Student: The target is the hypervirulence associated protein TUDOR domain-containing protein from the Pseudomonas syringae group.

Target sequence: MTTAFKVGDAVRWNSEAGEIHGKVTKVHVKDVEFMGKQRPASKDEPQFEVKSDKTGHLAMHHAEALKRA

Starting antibody Fv, numbered sequentially along each chain: VH: EVQLVESGGGLVQPGGSLRLSCAASGFTLSDGITNWVRQAPGKGLEWVGEIIISVLYETTHYAESVKGRFTISRDDSKNSLYLQMNSLKTEDTAVYYCARRPIRLGGKRIPGDNKAPWGQGTTVTVSS VL: DIVMTQTPLSLSVTPGQPASISCKSSQSVVDSKGFNHLNWVLQKPGQSPQRLIYEASNRDSGVPDRFSGSGSGTDFTLKISRVEAEDVGVYYCMQDYGDNTFGQGTKLEIK

Tutor: All structures and binding effects here are computed, and would need experiments to confirm them.

Student: Heavy I103, in CDR-H3, rests against target D44. Does I103P weaken or strengthen the association?

Tutor: It is predicted to strengthen it, and this mutant becomes the reference. Proline only grazes D44, but heavy Y57 trades a hydrogen bond to target K43's backbone for contact with target F5 and A63, and heavy E58 gains a salt bridge to target K6. Proline may help by stiffening its loop.

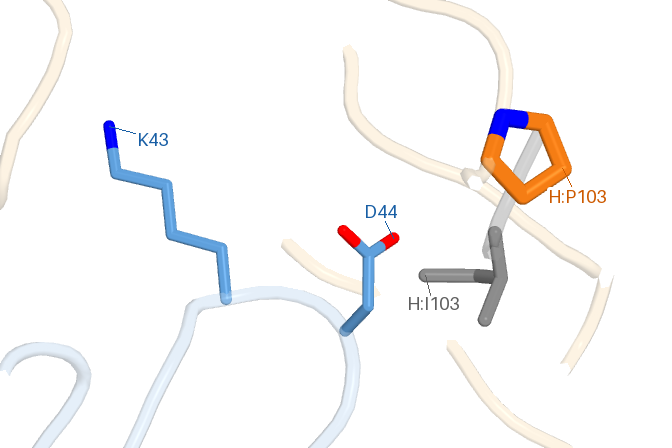
Heavy I103P near target K43 and D44, with the old side chain gray, the new orange and target residues blue. These views use one predicted model apiece and draw its polar contacts as dashes; the text counts only contacts that most of the models share.

Student: Light Y97, in CDR-L3, lies against target K30 and hydrogen-bonds to target D31. Is Y97V a gain or a loss?

Tutor: A large predicted loss. Valine merely brushes target V29, K30 and K43, and the salt bridge to target K6 disappears. Its short, branched shape probably fits K30 poorly.

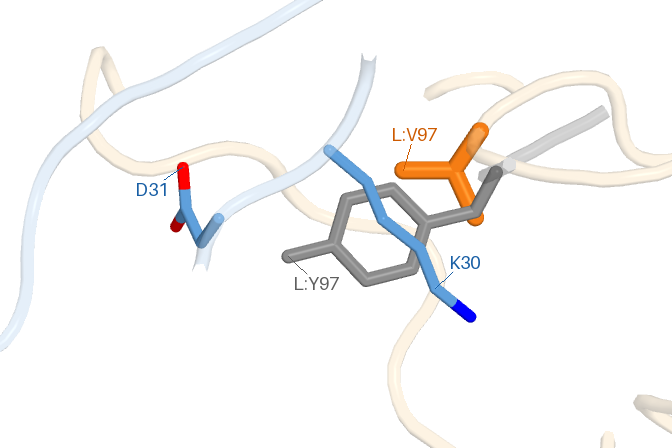
Light Y97V beside target K30 and D31.

Student: In CDR-H2, heavy S54 skims target A4, while heavy Y57 nestles against target F5, P46, F48 and A63. Is binding lost with S54A/Y57F?

Tutor: Yes, predicted binding declines. Alanine still skims A4, but phenylalanine keeps only P46 and F48. Tyrosine's hydroxyl may help seat the ring, though either edit could be responsible.

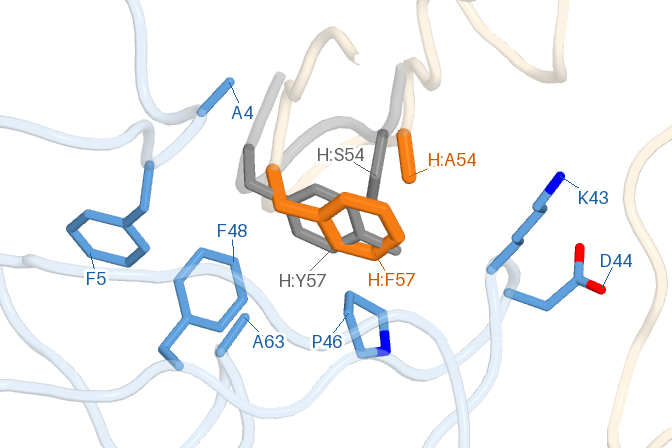
Heavy S54A/Y57F with target A4, F5, P46, F48 and A63.

Student: Is heavy Y57L, at that same nonpolar patch, a downgrade from the reference?

Tutor: Yes, a steep computed downgrade. Leucine reaches target V27, P46 and F48 but gives up F5 and A63, and heavy E58 loses its bonds to target F5 and K6. The patch seems to suit a broad ring.

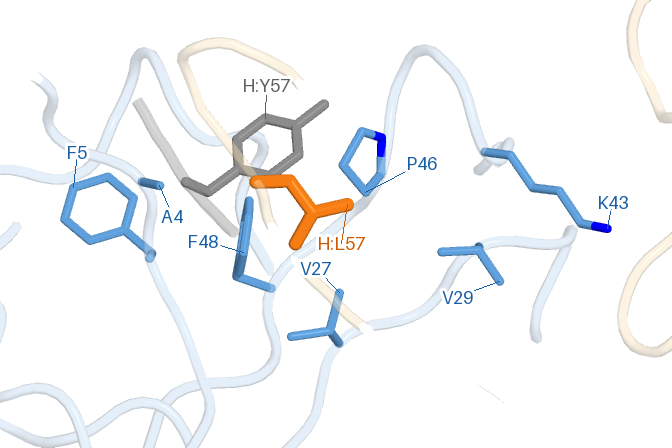
Heavy Y57L among target F5, V27, P46 and F48.

Student: Light G98, in CDR-L3, hydrogen-bonds through its backbone to target K43. What is the expected outcome of G98W?

Tutor: Probably much diminished binding. No reliable pose emerges, so I can only infer that tryptophan is too bulky here.

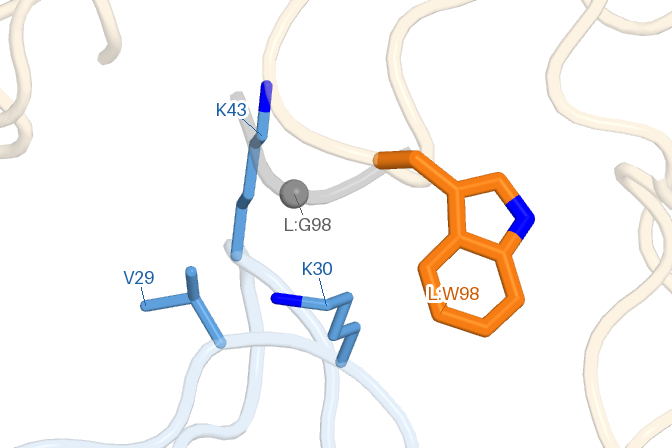
Light G98W with target V29, K30 and K43.

Student: Heavy I52, in CDR-H2, presses on target K43. Does binding go down after I52P?

Tutor: Yes, it is predicted to fall sharply. Proline makes no lasting contact, the pose shifts, and heavy L56 lets go of target F5, A63 and E64. Proline's constrained backbone may distort this loop.

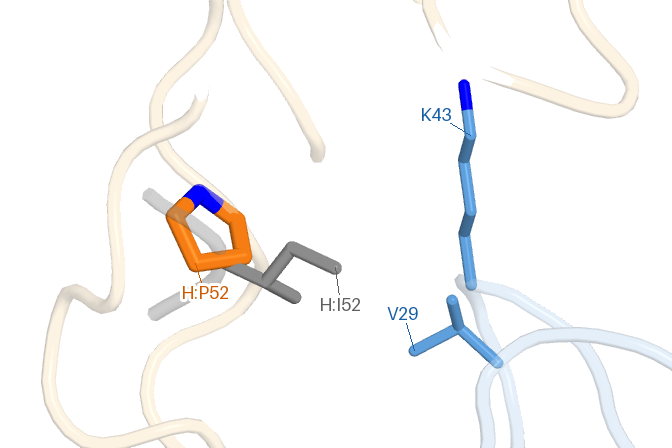
Heavy I52P near target V29 and K43.

Student: Heavy Y57 covers the nonpolar patch, and light N100 hydrogen-bonds to target K43. Does heavy Y57R/light N100P weaken or strengthen the association?

Tutor: It greatly weakens the modelled association, leaving no trustworthy pose. Burying a charge or losing that hydrogen bond could each be costly.

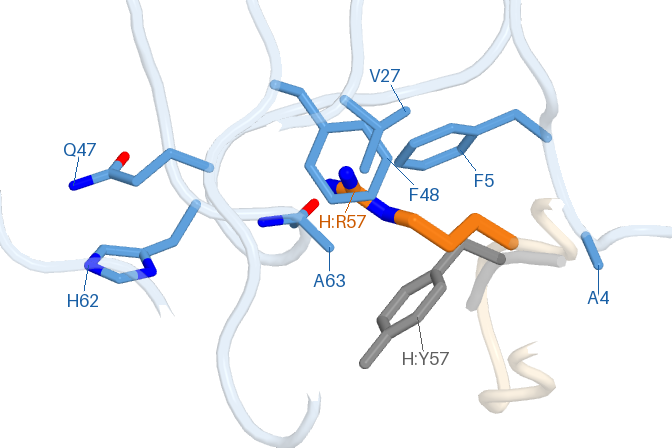
Heavy Y57R laid onto the reference pose, near target F5, V27, F48 and A63.

Student: Heavy T59 touches target V27, near heavy Y57's patch. Is Y57L/T59L a gain or a loss?

Tutor: A predicted loss, though milder than Y57L alone. Heavy L57 holds only target P46 and F48, while heavy L59 still touches V27. T59L may compensate partly, but the contacts don't show how.

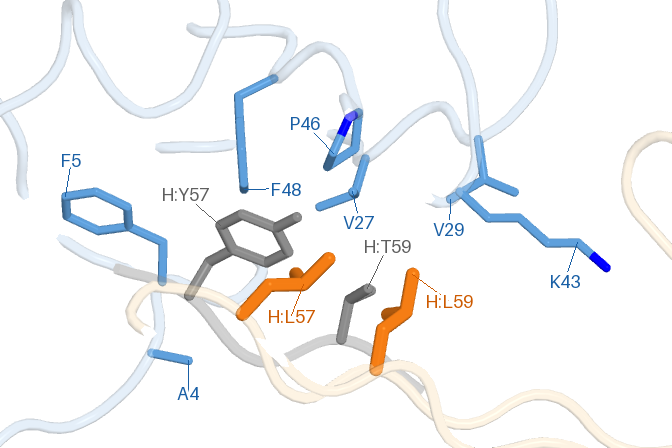
Heavy Y57L/T59L with target F5, V27, P46 and F48.

Student: Heavy P103 grazes target D44, and light G98's backbone bonds to target K43. Is binding lost with heavy P103K/light G98E?

Tutor: Yes, computed binding declines steeply. The lysine still grazes D44, while the glutamate forms a salt bridge with target K30 in place of the K43 bond. Losing either proline's rigidity or glycine's flexibility may outweigh that new pairing.

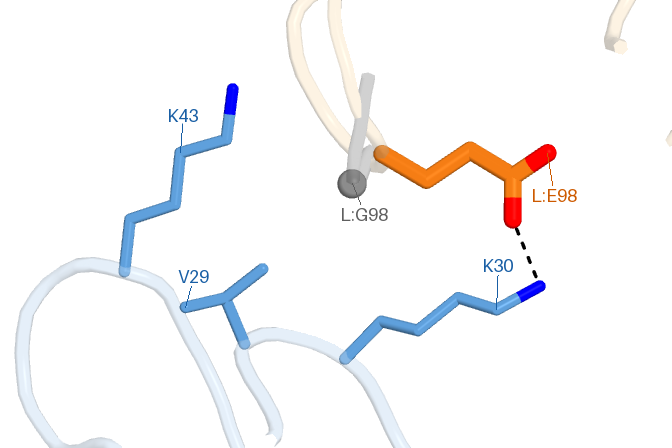
Light G98E near target V29, K30 and K43.

Student: Heavy I33, in CDR-H1, leans on target K43. Is I33E a downgrade?

Tutor: Yes, a severe predicted downgrade. Glutamate finds no stable contact, and the binder sits differently. Its charge may be unwelcome near target D44 and heavy E50, which already pairs with K43.

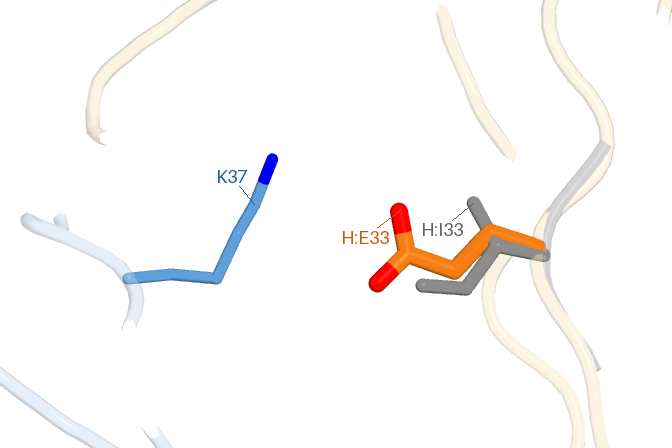
Heavy I33E near target K37, with the old binder laid onto the new pose.

Student: Heavy R101, in CDR-H3, forms a salt bridge with target D44. What is expected of R101G?

Tutor: Probably diminished binding. Glycine has no consistent contact and the modelled pose changes, suggesting that the bridge helps orient the binder.

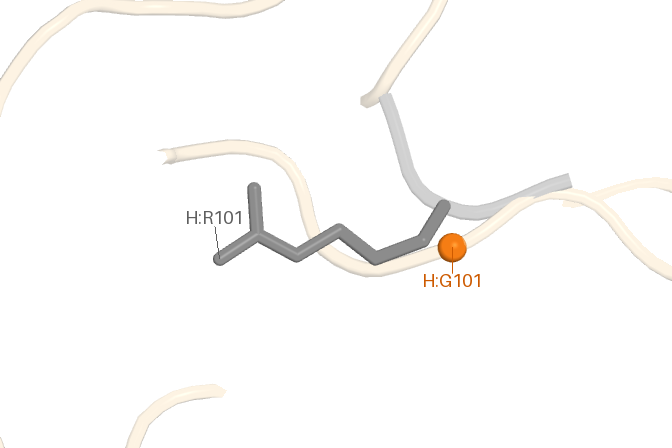
Heavy R101G, with the old binder laid onto the new pose.

Student: Light Y97 contacts target K30 and D31. Does binding go down after Y97D?

Tutor: No, it is predicted to stay about level, so the reference stands. Aspartate keeps the K30 contact without the D31 bond, and light D96 loses its backbone bond to target K43. Unlike valine, aspartate may compensate through attraction to K30's positive charge.

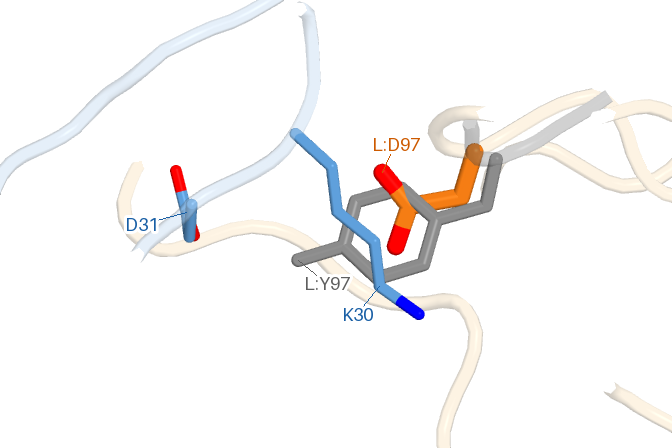
Light Y97D beside target K30 and D31.

Student: Heavy V55, in CDR-H2, brushes target A4, and heavy L105, in CDR-H3, has no regular partner. Does V55K/L105R weaken or strengthen the association?

Tutor: It strengthens the predicted association, and both edits join the reference. The lysine skims target T3 and A4, the arginine skims target D44 and E45, and heavy I52 gains contact with target V29. Positive charge near that acidic pair may help, but neither edit can be credited alone.

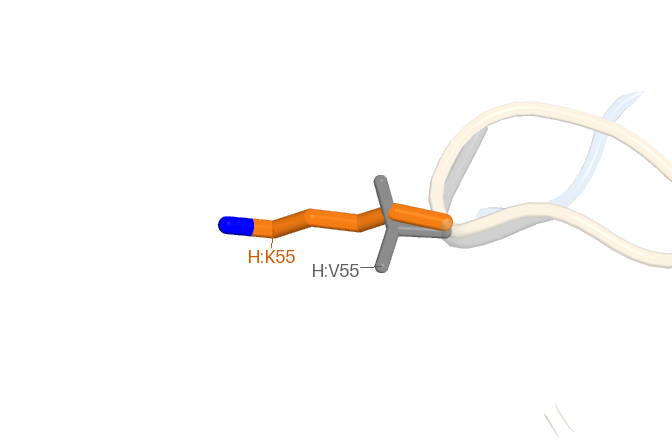
Close-up of heavy V55K.

Student: Heavy I33 still rests on target K43. Is I33Q a gain or a loss?

Tutor: A computed gain, and it is carried forward. Glutamine stays against K43 and hydrogen-bonds to its backbone and to target D44. Heavy R101 now meets K43 despite their like charges, and heavy I52 leaves target V29. A neutral amide can donate hydrogen bonds where glutamate cannot, which plausibly explains their opposite outcomes.

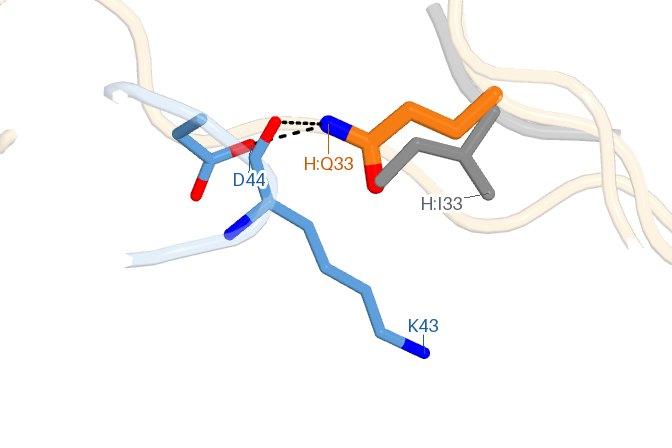
Heavy I33Q with target K43 and D44.

Student: Heavy Y57 sits on target F5, P46, F48 and A63, and heavy P103 grazes target D44. Is binding lost with Y57T/P103R?

Tutor: Yes, modelled binding drops heavily. Threonine retains only P46 and F48, arginine just grazes D44, and heavy Q33 loses its bond to target K43's backbone. Poorer patch coverage and a looser loop could both contribute.

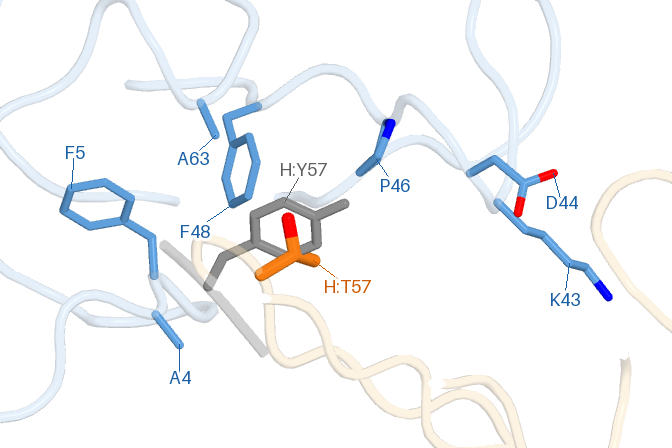
Heavy Y57T among target F5, P46, F48 and A63.

Student: Heavy I52 contacts target K43, and light D31, in CDR-L1, scarcely reaches the target's own D31. Is heavy I52F/light D31F a downgrade?

Tutor: Yes, a major predicted downgrade, with no dependable pose. Either ring might crowd the interface, but there are no contacts to judge by.

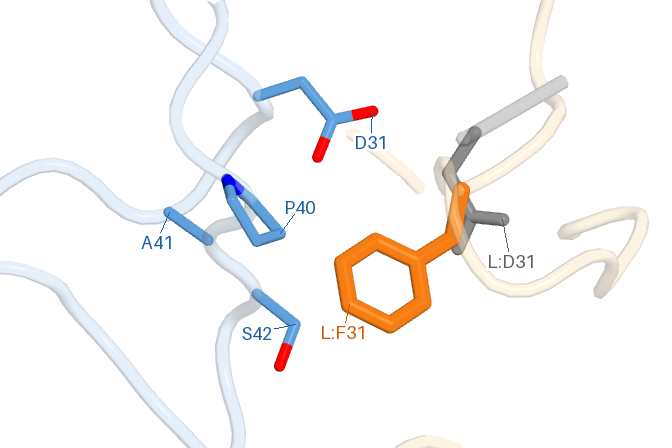
Light D31F near target D31, P40, A41 and S42.

Student: Heavy P103 has only that glancing contact with target D44. What is the expected outcome of P103G?

Tutor: Binding is expected to diminish. Glycine grazes D44 too, but heavy Q33's bond to target K43's backbone goes. That fits the idea that proline contributes through loop shape.

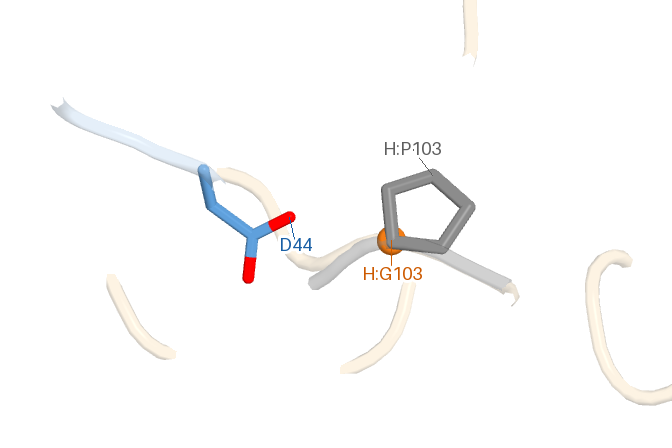
Heavy P103G beside target D44.

Student: Which design comes out best overall?

Tutor: The one carrying heavy I33Q/V55K/I103P/L105R, predicted to bind far better than the start, with a confidently modelled interface.

Its sequence: VH: EVQLVESGGGLVQPGGSLRLSCAASGFTLSDGQTNWVRQAPGKGLEWVGEIIISKLYETTHYAESVKGRFTISRDDSKNSLYLQMNSLKTEDTAVYYCARRPPRRGGKRIPGDNKAPWGQGTTVTVSS VL: DIVMTQTPLSLSVTPGQPASISCKSSQSVVDSKGFNHLNWVLQKPGQSPQRLIYEASNRDSGVPDRFSGSGSGTDFTLKISRVEAEDVGVYYCMQDYGDNTFGQGTKLEIK

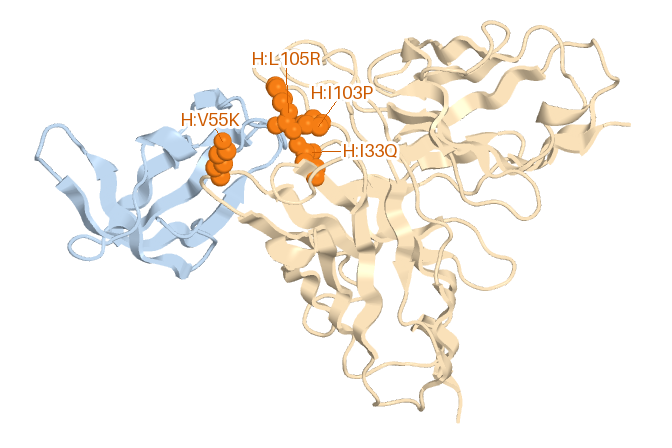
The final complex, target pale blue and binder pale orange, with side chains that differ from the start as orange spheres.

Student: What does this target want from a binder?

Tutor: The predictions favor surrounding the target's K43 and D44 loop. K43 takes a salt bridge from heavy E50, nonpolar contact from heavy I52, and hydrogen bonds from light G98 and N100. D44 pairs with positive heavy R101 and the backbone of heavy R104, while a neutral amide at heavy 33 links both target residues.

They also favor tyrosine at heavy 57 for the nonpolar patch, flanked by backbone bonds from heavy L56 and E58 to target F5. Proline suits heavy 103, the basic pair at heavy 55 and 105 helps jointly, and light 97 can meet target K30 with tyrosine or aspartate.

They argue against smaller side chains at heavy 57, glutamate at heavy 33, proline at heavy 52, glycine at heavy 101 or 103, valine at light 97 and bulk at light 98.